# Antibody replacements against a DUF1905 domain-containing protein

The target is a DUF1905 domain-containing protein from Actinomycetes: MIKNEPVVAAEELHEGQWFLHIPAPGMRGWPLKVATREFDADQVRIHTTDKTRELISYARTRQVPLLPAHA

The starting antibody Fv, numbered sequentially along each chain, is: VH: EVQLVESGGGVVQPGGSLRLSCAASGFTISSSDMHWVRQAPGKGLEWVSVIWAEGGFKYYADSVKGRFSISRDDSKNSLYLQMNSLRTEDTALYYCAKDLYDSGSESNPDEAGLDVWGQGTTVTVSS VL: QSVLTQPPSASGTPGQRVTISCSGSSSNTGDLKINWYQQLPGTAPKLLIYSNNKRPSGVPDRFSGSKSGTSASLAISGLQSEDEADYYCAADVYNLSTVFGGGTKLTVL

Modelled complex:
Amino acid sequence: MIKNEPVVAAEELHEGQWFLHIPAPGMRGWPLKVATREFDADQVRIHTTDKTRELISYARTRQVPLLPAHA
Amino acid sequence: EVQLVESGGGVVQPGGSLRLSCAASGFTISSSDMHWVRQAPGKGLEWVSVIWAEGGFKYYADSVKGRFSISRDDSKNSLYLQMNSLRTEDTALYYCAKDLYDSGSESNPDEAGLDVWGQGTTVTVSS
Amino acid sequence: QSVLTQPPSASGTPGQRVTISCSGSSSNTGDLKINWYQQLPGTAPKLLIYSNNKRPSGVPDRFSGSKSGTSASLAISGLQSEDEADYYCAADVYNLSTVFGGGTKLTVL
């Protein structure tokens, strides 16, 4: 896991936050920025600002590393 | 041919600032994850910072967070490390390094490693 | 903080097989890929092994890597005098960062 970075439930992500998307264990992480989000019964759909990974769906409780914003 | 050349090292007092440069050739710097790694005299390797390919997301070791800033200039194909509030423990040889992944080539994004290194530039922080 | 632990030194004679260990924990190395770097005296590090056991082009096949759980190993067979160097293992943290081990100085007797 990422050292010293907080982990949040996917439903706790909100607009403007960066998070690390790891598609599967052993795969590259993708730092993505939340643009908008939509909810289903037990899922959250995260629309990102990334042109390739524009939509990520998670279980609401999926634990996701939260990344700091940097300029 | 892929090459990295660092410059901008020097001697500064604690609390001072320096800006390191890394000129890249043989690849487009924004297409790879680019790293800074340092090595204190007689010590091991310590990872410092990364700037991600394409999106330019930046990440830092806890030891430099808030004091160092990584950046790149695509028009000069160059990587930079702005170092502020320098401390004696920042004394090291600073390398820039390129990750294996390159979005402009047929590379596997799930395979990572620093496959190209410069020869380093020396930073000495002493009173 | 948890680091990758390497023996500080290792030695062998020409022609021998030498292994260098790299130990971590499930919290920092369990599902992470391990790389190995060679640093010859006075030179920049060189990527020797990536993704636990893969060799970049130009690295001889007498260098090999393996990983089992939280432990990784670099093996050098047919040891040669030019293999005298420092060797670092490193965990690739989802391409976000790298954690280096403390390094192992290999002496060829």
């Amino acid at each position: 896991m990422i050292k010293n970075e907080p982990v949040v439930a996917a439903e706790e992500l909100h607009e403007g936050q960066w998070f690390l998307h790891i598609p599967a264990p052993g795969m590259r992480g993708w730092p993505l920025k939340v643009a908008t989000r939509e909810f289903d019964a037990d899922q959250v759909r995260i629309h990102t600002t990334d042109k390739t990974r524009e939509l990520i769906s998670y279980a609401r409780t999926r634990q996701v590393p939260l990344l700091p914003a940097h300029a | 041919e892929v090459q990295l050349v660092e410059s901008g090292g020097g001697v500064v007092q604690p609390g001072g600032s320096l800006r390191l440069s890394c000129a890249a050739s043989g690849f487009t710097i924004s297409s790879s994850d680019m790293h800074w790694v340092r090595q204190a005299p007689g010590k091991g390797l310590e990872w410092v910072s990364v700037i991600w390919a394409e999106g330019g997301f930046k990440y830092y070791a806890d030891s430099v967070k808030g004091r160092f800033s990584i950046s790149r200039d695509d028009s000069k194909n160059s990587l930079y490390l702005q170092m502020n509030s320098l401390r004696t423990e920042d004394t090291a040889l600073y390398y820039c390094a390129k990750d294996l992944y390159d979005s402009g080539s047929e590379s596997n994004p799930d395979e990572a490693g620093l496959d190209v290194w410069g020869q380093g530039t020396t930073v000495t922080v002493s009173s | 903080q948890s680091v990758l632990t390497q023996p500080p030194s290792a030695s062998g004679t020409p022609g021998q097989r030498v292994t260098i260990s790299c130990s971590g924990s499930s919290s920092n190395t369990g599902d992470l890929k391990i790389n190995w770097y060679q640093q010859l005296p006075g030179t920049a590090p060189k990527l020797l092994i990536y993704s636990n056991n893969k060799r970049p082009s130009g690295v001889p096949d007498r260098f090999s890597g393996s990983k089992s759980g939280t432990s990784a190993s670099l093996a050098i067979s047919g040891l040669q005098s030019e293999d005298e160097a420092d060797y670092y293992c490193a965990a690739d943290v989802y391409n976000l960062s790298t954690v280096f081990g403390g390094g192992t100085k290999l002496t060829v007797l």

All structures and outcomes here come from computation, not from experiment.

## Mutant 1

Heavy-chain aspartate 33 goes to tyrosine and tyrosine 59 to phenylalanine. Asp33 forms a salt bridge with target Arg28, while Tyr59 hydrogen-bonds to target Glu5 and touches Pro68.

With this pair, the antibody is predicted to bind more loosely, so the starting antibody remains the working design. No reliable pose emerges. Losing the carboxylate or the hydroxyl may matter, as may the added bulk at position 33.

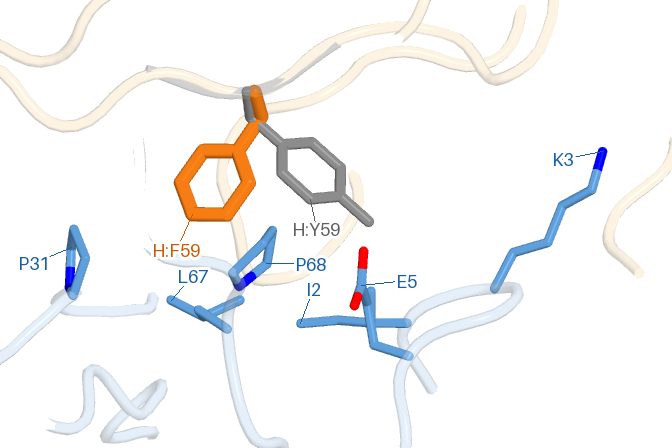
Heavy-chain tyrosine 59 to phenylalanine, overlaid on the earlier pose near target Glu5 and Pro68, with the old side chain gray, the new one orange and target residues blue. Here and below, any dashes link polar atoms that lie close in one sampled model; a bond that most other predictions lack is treated as absent in the text.

## Mutant 2

Heavy-chain proline 109 and light-chain lysine 33 both go to arginine. Pro109 rests against target Trp30, and Lys33 hydrogen-bonds to the backbone of target Gly26.

When modelled, these replacements hurt binding, and they are dropped. The complex is too uncertain to supply new contacts, though a long, charged arginine may be a poor substitute for a compact ring beside Trp30.

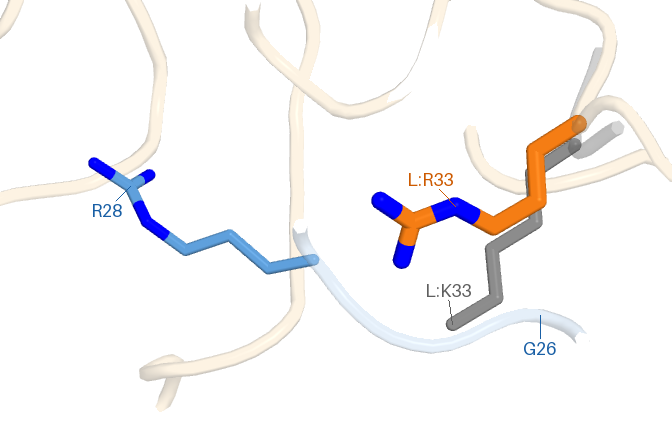
Light-chain lysine 33 to arginine, with target Gly26 and Arg28.

## Mutant 3

Heavy-chain aspartate 110 goes to asparagine and light-chain asparagine 95 to tyrosine. Asp110 touches target Met27 and hydrogen-bonds to the backbone of target Arg28, a residue that Asn95 also contacts.

The computed verdict on binding is about steady, and the working design stays. Asn110 keeps the aspartate's contacts, suggesting that they need no negative charge. Tyr95 lies against target Leu20 and Ile22, but light-chain Tyr94 loses Leu20, so gain and loss may cancel.

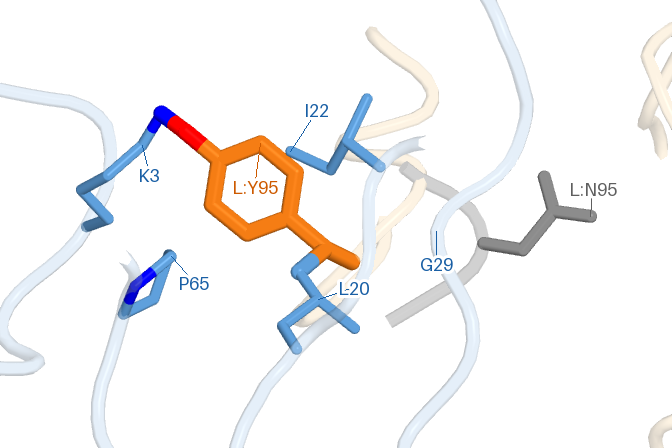
Light-chain asparagine 95 to tyrosine near target Leu20 and Ile22, with the earlier antibody overlaid on the new pose.

## Mutant 4

Heavy-chain aspartate 33 goes to isoleucine and proline 109 to glutamine. Asp33 pairs with target Arg28, and Pro109 sits against target Trp30.

What these replacements produce is much tighter predicted binding, and the mutant becomes the working design. Ile33 only grazes Arg28, and Gln109 only grazes target Arg28, Trp30 and Arg53. Arg28 now forms a salt bridge with heavy-chain Asp99 and a hydrogen bond with the backbone of heavy-chain Glu111. Heavy-chain Lys58 reaches target Ala71, while some contacts with target Lys3, Asn4 and Glu5 disappear.

Removing Asp33 may free Arg28 to settle against CDR-H3, although neither replacement is tested alone.

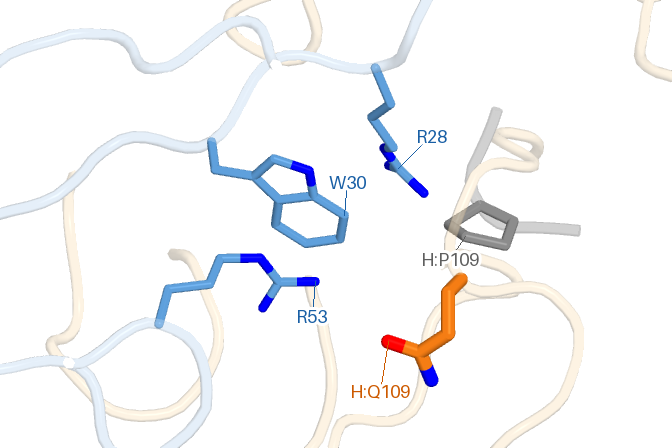
Heavy-chain proline 109 to glutamine, with target Arg28, Trp30 and Arg53.

## Mutant 5

Light-chain asparagine 95, in CDR-L3, goes to glutamate. In the working design, Asn95 touches target Arg28 and hydrogen-bonds to the backbone of Gly29.

Due to this replacement, the modelled interaction is reinforced, and Glu95 is carried forward. It simply rests on Gly29. Heavy-chain Tyr59 loses its hydrogen bond to target Glu5, and light-chain Asp92 loses a salt bridge to Arg28. These contacts do not explain the gain; a longer-range attraction to Arg28 is one possibility.

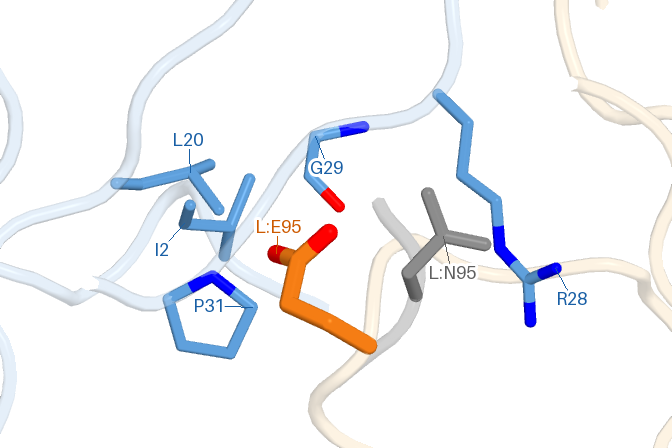
Light-chain asparagine 95 to glutamate, with target Ile2, Arg28 and Gly29.

## Mutant 6

Heavy-chain tyrosine 101 goes to valine and serine 103 to alanine, both in CDR-H3. Tyr101 lies against target Trp30 and hydrogen-bonds to Arg53, while Ser103 brushes target Thr52.

With these replacements, the modelled antibody appears to bind less tightly, and neither is kept. Val101 still touches Trp30 but has no hydroxyl for Arg53, which bonds to the Ala103 backbone instead. Heavy-chain Asp110 loses its bond to the target Arg28 backbone. New contacts, including heavy-chain Glu54 with target Thr52, apparently do not make up for the lost bonds.

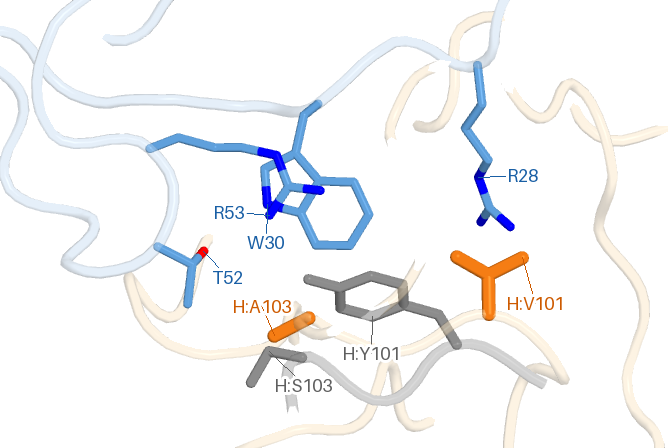
Heavy-chain tyrosine 101 to valine and serine 103 to alanine, with target Trp30, Thr52 and Arg53.

## Mutant 7

Heavy-chain glutamate 54 goes to histidine and glycine 55 to lysine; light-chain glutamate 95 goes to phenylalanine and leucine 96 to alanine. Glu54 touches target Asp50, Gly55 skims target Trp18 and Asp50, Glu95 meets target Gly29, and Leu96 meets target Leu67.

As for this set, the antibody is predicted to bind far more loosely, and the working design stands. His54 and Ala96 make no lasting contact, Lys55 only skims target Trp18 and Thr49, and Phe95 lies on target Glu5 and Leu20. Some polar contacts form elsewhere, but heavy-chain Tyr101 loses its bond to target Arg53. Losing the leucine's hydrophobic packing is one plausible cause among several.

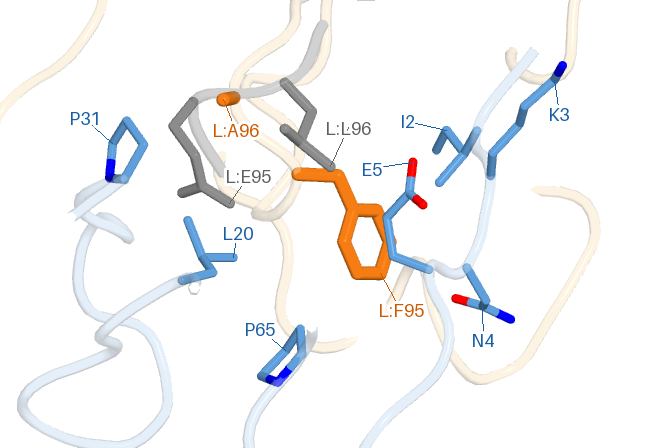
Light-chain glutamate 95 to phenylalanine and leucine 96 to alanine near target Glu5, Leu20 and Pro31, with the earlier antibody overlaid on the new pose.

## Mutant 8

Heavy-chain isoleucine 33 goes to leucine, phenylalanine 57 to leucine, lysine 58 to arginine and aspartate 110 to isoleucine. Ile33 now touches target Trp30, Phe57 covers target Trp18, Pro31 and Leu67, and Lys58 meets target Ala71. Asp110 holds target Met27 and the Arg28 backbone.

Evaluated computationally, the combination hurts binding badly and is discarded. It yields no dependable structure. Isoleucine cannot supply the side-chain hydrogen bond at 110, and leucine offers less surface than the ring at 57, so either could contribute.

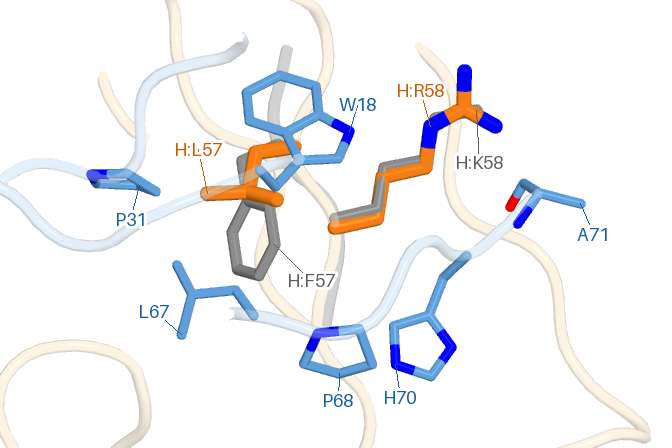
Heavy-chain phenylalanine 57 to leucine and lysine 58 to arginine, overlaid on the earlier pose near target Trp18, Pro31, Leu67 and Ala71.

## Mutant 9

Heavy-chain glutamate 111 goes to tryptophan. Glu111 hydrogen-bonds to target Arg28 through its own backbone.

The verdict on predicted binding is roughly unchanged, so Glu111 stays. Trp111 makes the same backbone bond, which probably explains why so different a side chain is tolerated. Neighbouring heavy-chain Asp110 loses its contacts with target Met27 and Arg28, at no evident net cost.

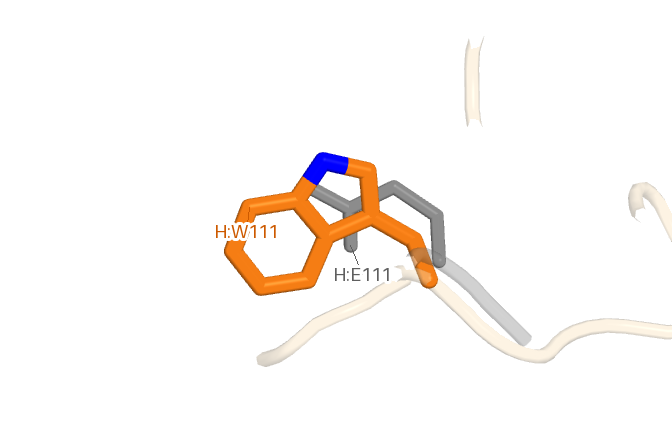
Heavy-chain glutamate 111 to tryptophan, with no target residue near enough to be drawn.

## Mutant 10

Heavy-chain phenylalanine 57 goes to serine and aspartate 99 to glutamate; light-chain serine 27 goes to threonine and tyrosine 94 to phenylalanine. Phe57 covers target Trp18, Pro31 and Leu67, and Asp99 pairs with target Arg28. Ser27 has no stable contact, and Tyr94 brushes target Met27 and Gly29.

What this set produces is far weaker predicted binding, and none of it is kept. The antibody cannot be placed with confidence. Serine probably leaves the hydrophobic patch uncovered, and the longer glutamate may misalign the salt bridge.

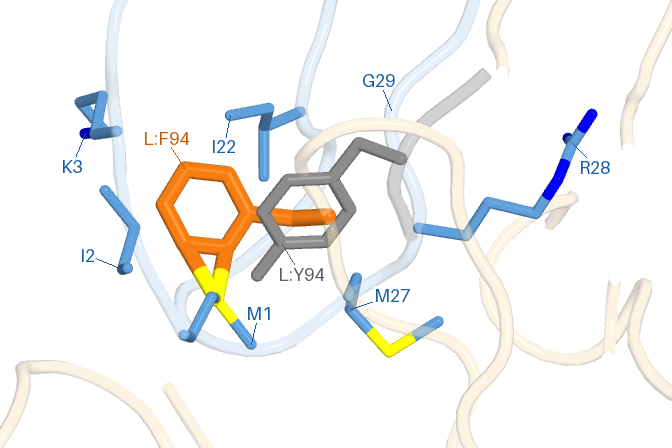
Light-chain tyrosine 94 to phenylalanine, with target Met1, Ile22, Met27 and Gly29.

## Mutant 11

Heavy-chain glutamine 109 goes back to proline and aspartate 110 goes to asparagine; light-chain serine 27 goes to asparagine and tyrosine 94 to threonine. Gln109 grazes target Arg28, Trp30 and Arg53, and Asp110 holds target Met27 and the Arg28 backbone. Ser27 has no regular partner, and Tyr94 brushes target Met27 and Gly29.

Due to these replacements, the predicted interaction is reinforced, and all four enter the working design. Pro109 rests on Trp30 again, Asn110 preserves the aspartate's contacts, and heavy-chain Glu54 gains target Thr52. Asn27 stays unengaged, and Thr94 just reaches target Met1 and Ile2.

Proline against the tryptophan ring may contribute, though it is not isolated. Its return also hints that the gain in mutant 4 does not depend on glutamine.

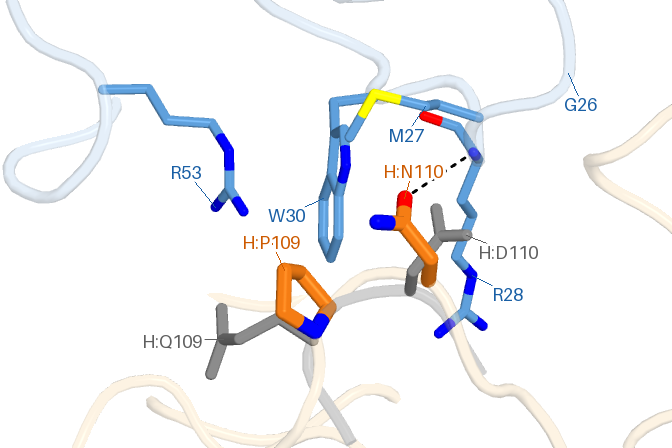
Heavy-chain glutamine 109 to proline and aspartate 110 to asparagine, with target Met27, Arg28 and Trp30.

## Mutant 12

Heavy-chain lysine 58 goes to leucine and tyrosine 59 to serine. These CDR-H2 residues touch target Ala71 and His70, respectively.

With this pair, the antibody is expected to bind less tightly, and the working design is unchanged. Leu58 hardly reaches His70 and Ala71, and Ser59 makes no consistent contact. Heavy-chain Tyr60 loses its bond to the Ala71 backbone, and light-chain Leu96 loses target Ile2. The longer original side chains probably help hold the target's C-terminal end.

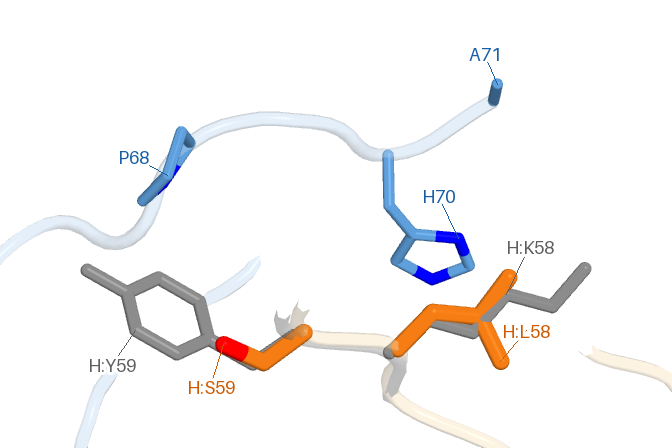
Heavy-chain lysine 58 to leucine and tyrosine 59 to serine, with target Pro68, His70 and Ala71.

## Mutant 13

Heavy-chain glutamate 54 goes to lysine and proline 109 to tyrosine. Glu54 touches target Thr52 and the like-charged Asp50, while Pro109 lies on target Trp30.

As for this pair, the antibody is computed to bind far more loosely, and both are dropped. The pose shifts. Lys54 touches Trp30 and Asp50 but sits near target Arg53, trading one like-charge neighbour for another. Tyr109 lies on target Met27, heavy-chain Ile33 loses Trp30, and heavy-chain Tyr101 loses its bond to Arg53. Disruption around Trp30 likely outweighs the packing gained near the target's ends.

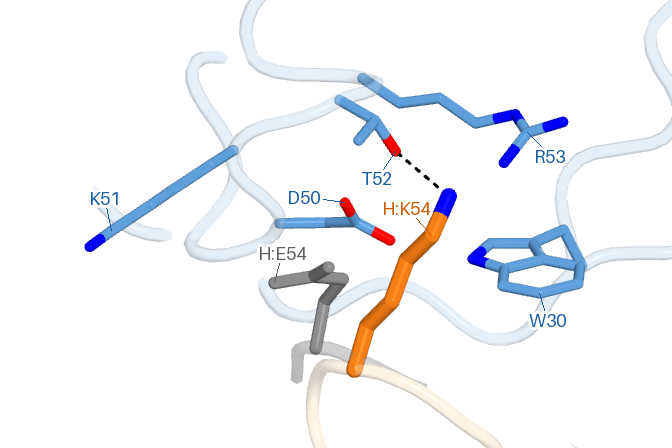
Heavy-chain glutamate 54 to lysine, with target Trp30, Asp50, Thr52 and Arg53.

## Mutant 14

Heavy-chain phenylalanine 57 goes to leucine and alanine 112 to glutamine. Phe57 spans target Trp18, Pro31 and Leu67, and Ala112 scarcely meets target Arg28.

When modelled, the replacements hurt binding severely, and neither is kept. Gln112 gains a hydrogen bond to Arg28, but Leu57 reaches only Trp18 and Pro31. Heavy-chain Glu54 loses its packing against target Asp50 and Thr52, and heavy-chain Tyr60 its bond to target Ala71. The aromatic ring may seat all of CDR-H2, which fits mutants 8 and 10, although Phe57 is never replaced alone.

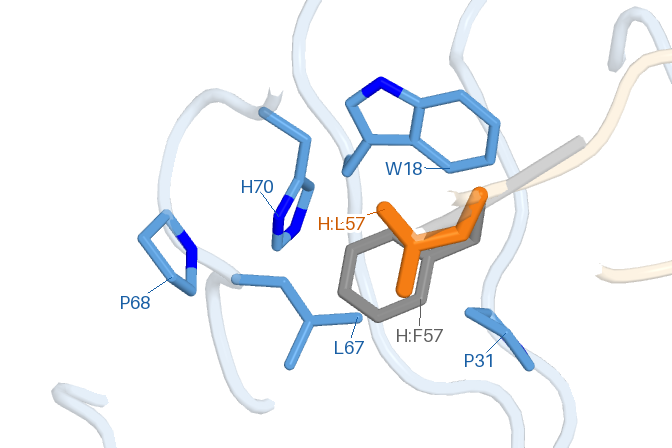
Heavy-chain phenylalanine 57 to leucine, with target Trp18, Pro31 and Leu67.

## Mutant 15

Light-chain threonine 94 goes to leucine and glutamate 95 to arginine. Thr94 brushes target Met1 and Ile2, and Glu95 now rests on Met1.

The computed verdict is that binding worsens, so the working design stays. Leu94 sits more fully against Met1 and Ile2, while Arg95 bonds to the backbone of target Met27 and touches Arg28 and Gly29. These added contacts do not explain the loss. A positive charge beside Arg28 may be unfavorable, consistent with the gain from glutamate in mutant 5.

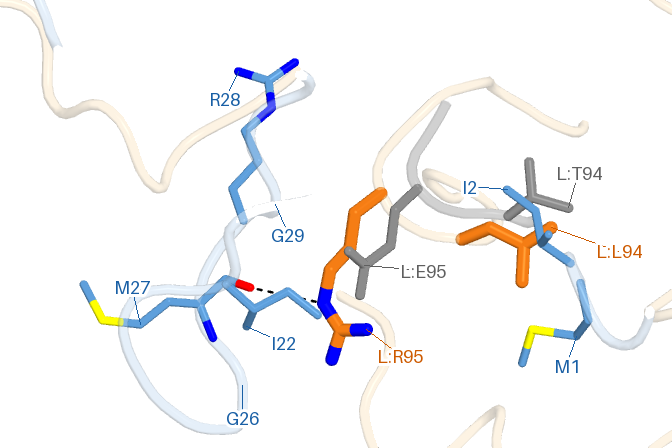
Light-chain threonine 94 to leucine and glutamate 95 to arginine, with target Met1, Ile2, Met27 and Arg28.

## Mutant 16

Light-chain leucine 96 goes to histidine. Leu96 nestles among target Ile2, Pro31 and Leu67.

What this replacement produces is much weaker predicted binding, and Leu96 is retained. No trustworthy pose results. A polar imidazole probably suits this hydrophobic cluster poorly, and a need for nonpolar bulk would also fit the alanine in mutant 7.

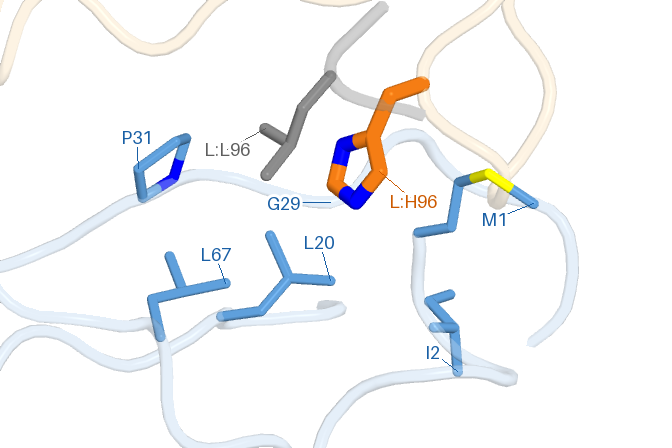
Light-chain leucine 96 to histidine, with target Ile2, Pro31 and Leu67.

## The final design

Mutant 11 is the best design overall, with far better predicted binding than the start and a confidently modelled interface. It carries heavy-chain Ile33 and Asn110 and light-chain Asn27, Thr94 and Glu95.

Its sequence is: VH: EVQLVESGGGVVQPGGSLRLSCAASGFTISSSIMHWVRQAPGKGLEWVSVIWAEGGFKYYADSVKGRFSISRDDSKNSLYLQMNSLRTEDTALYYCAKDLYDSGSESNPNEAGLDVWGQGTTVTVSS VL: QSVLTQPPSASGTPGQRVTISCSGSSNNTGDLKINWYQQLPGTAPKLLIYSNNKRPSGVPDRFSGSKSGTSASLAISGLQSEDEADYYCAADVTELSTVFGGGTKLTVL

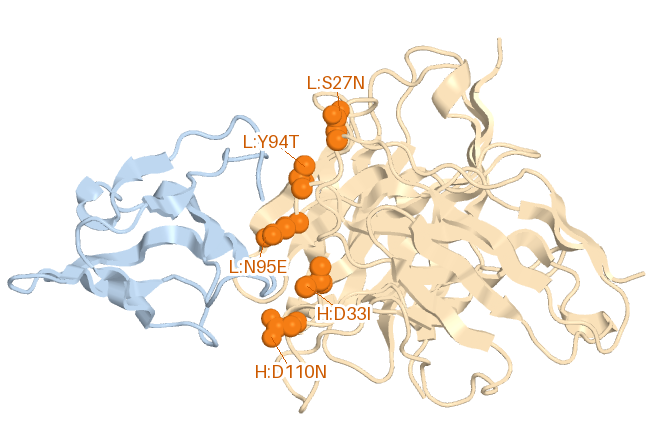
The whole final complex, with the target pale blue, the antibody pale orange and side chains that differ from the start as orange spheres.

## What the target wants

The predictions favor hydrophobic cover around target Pro31 and Leu67, from leucine at light-chain 96 and phenylalanine at heavy-chain 57. Only the leucine is tested in isolation. Target Trp30 is surrounded by heavy-chain Ile33, Trp52, Pro109 and Tyr101, which also bonds to target Arg53. Heavy-chain Lys58, Tyr59 and Tyr60 supply long or aromatic side chains for target His70 and Ala71.

Around target Arg28, the predictions favor a salt bridge from heavy-chain Asp99, with isoleucine rather than aspartate at heavy-chain 33. Either asparagine or aspartate serves at heavy-chain 110, and heavy-chain 111 acts through its backbone. Glutamate is preferred at light-chain 95, though its contacts do not show why.

The models argue against small or polar residues at heavy-chain 57 and light-chain 96. On the weaker evidence of paired replacements, they also disfavor positive charge at heavy-chain 54 or light-chain 95, arginine or tyrosine at heavy-chain 109, and shorter side chains at heavy-chain 58, 59 and 101.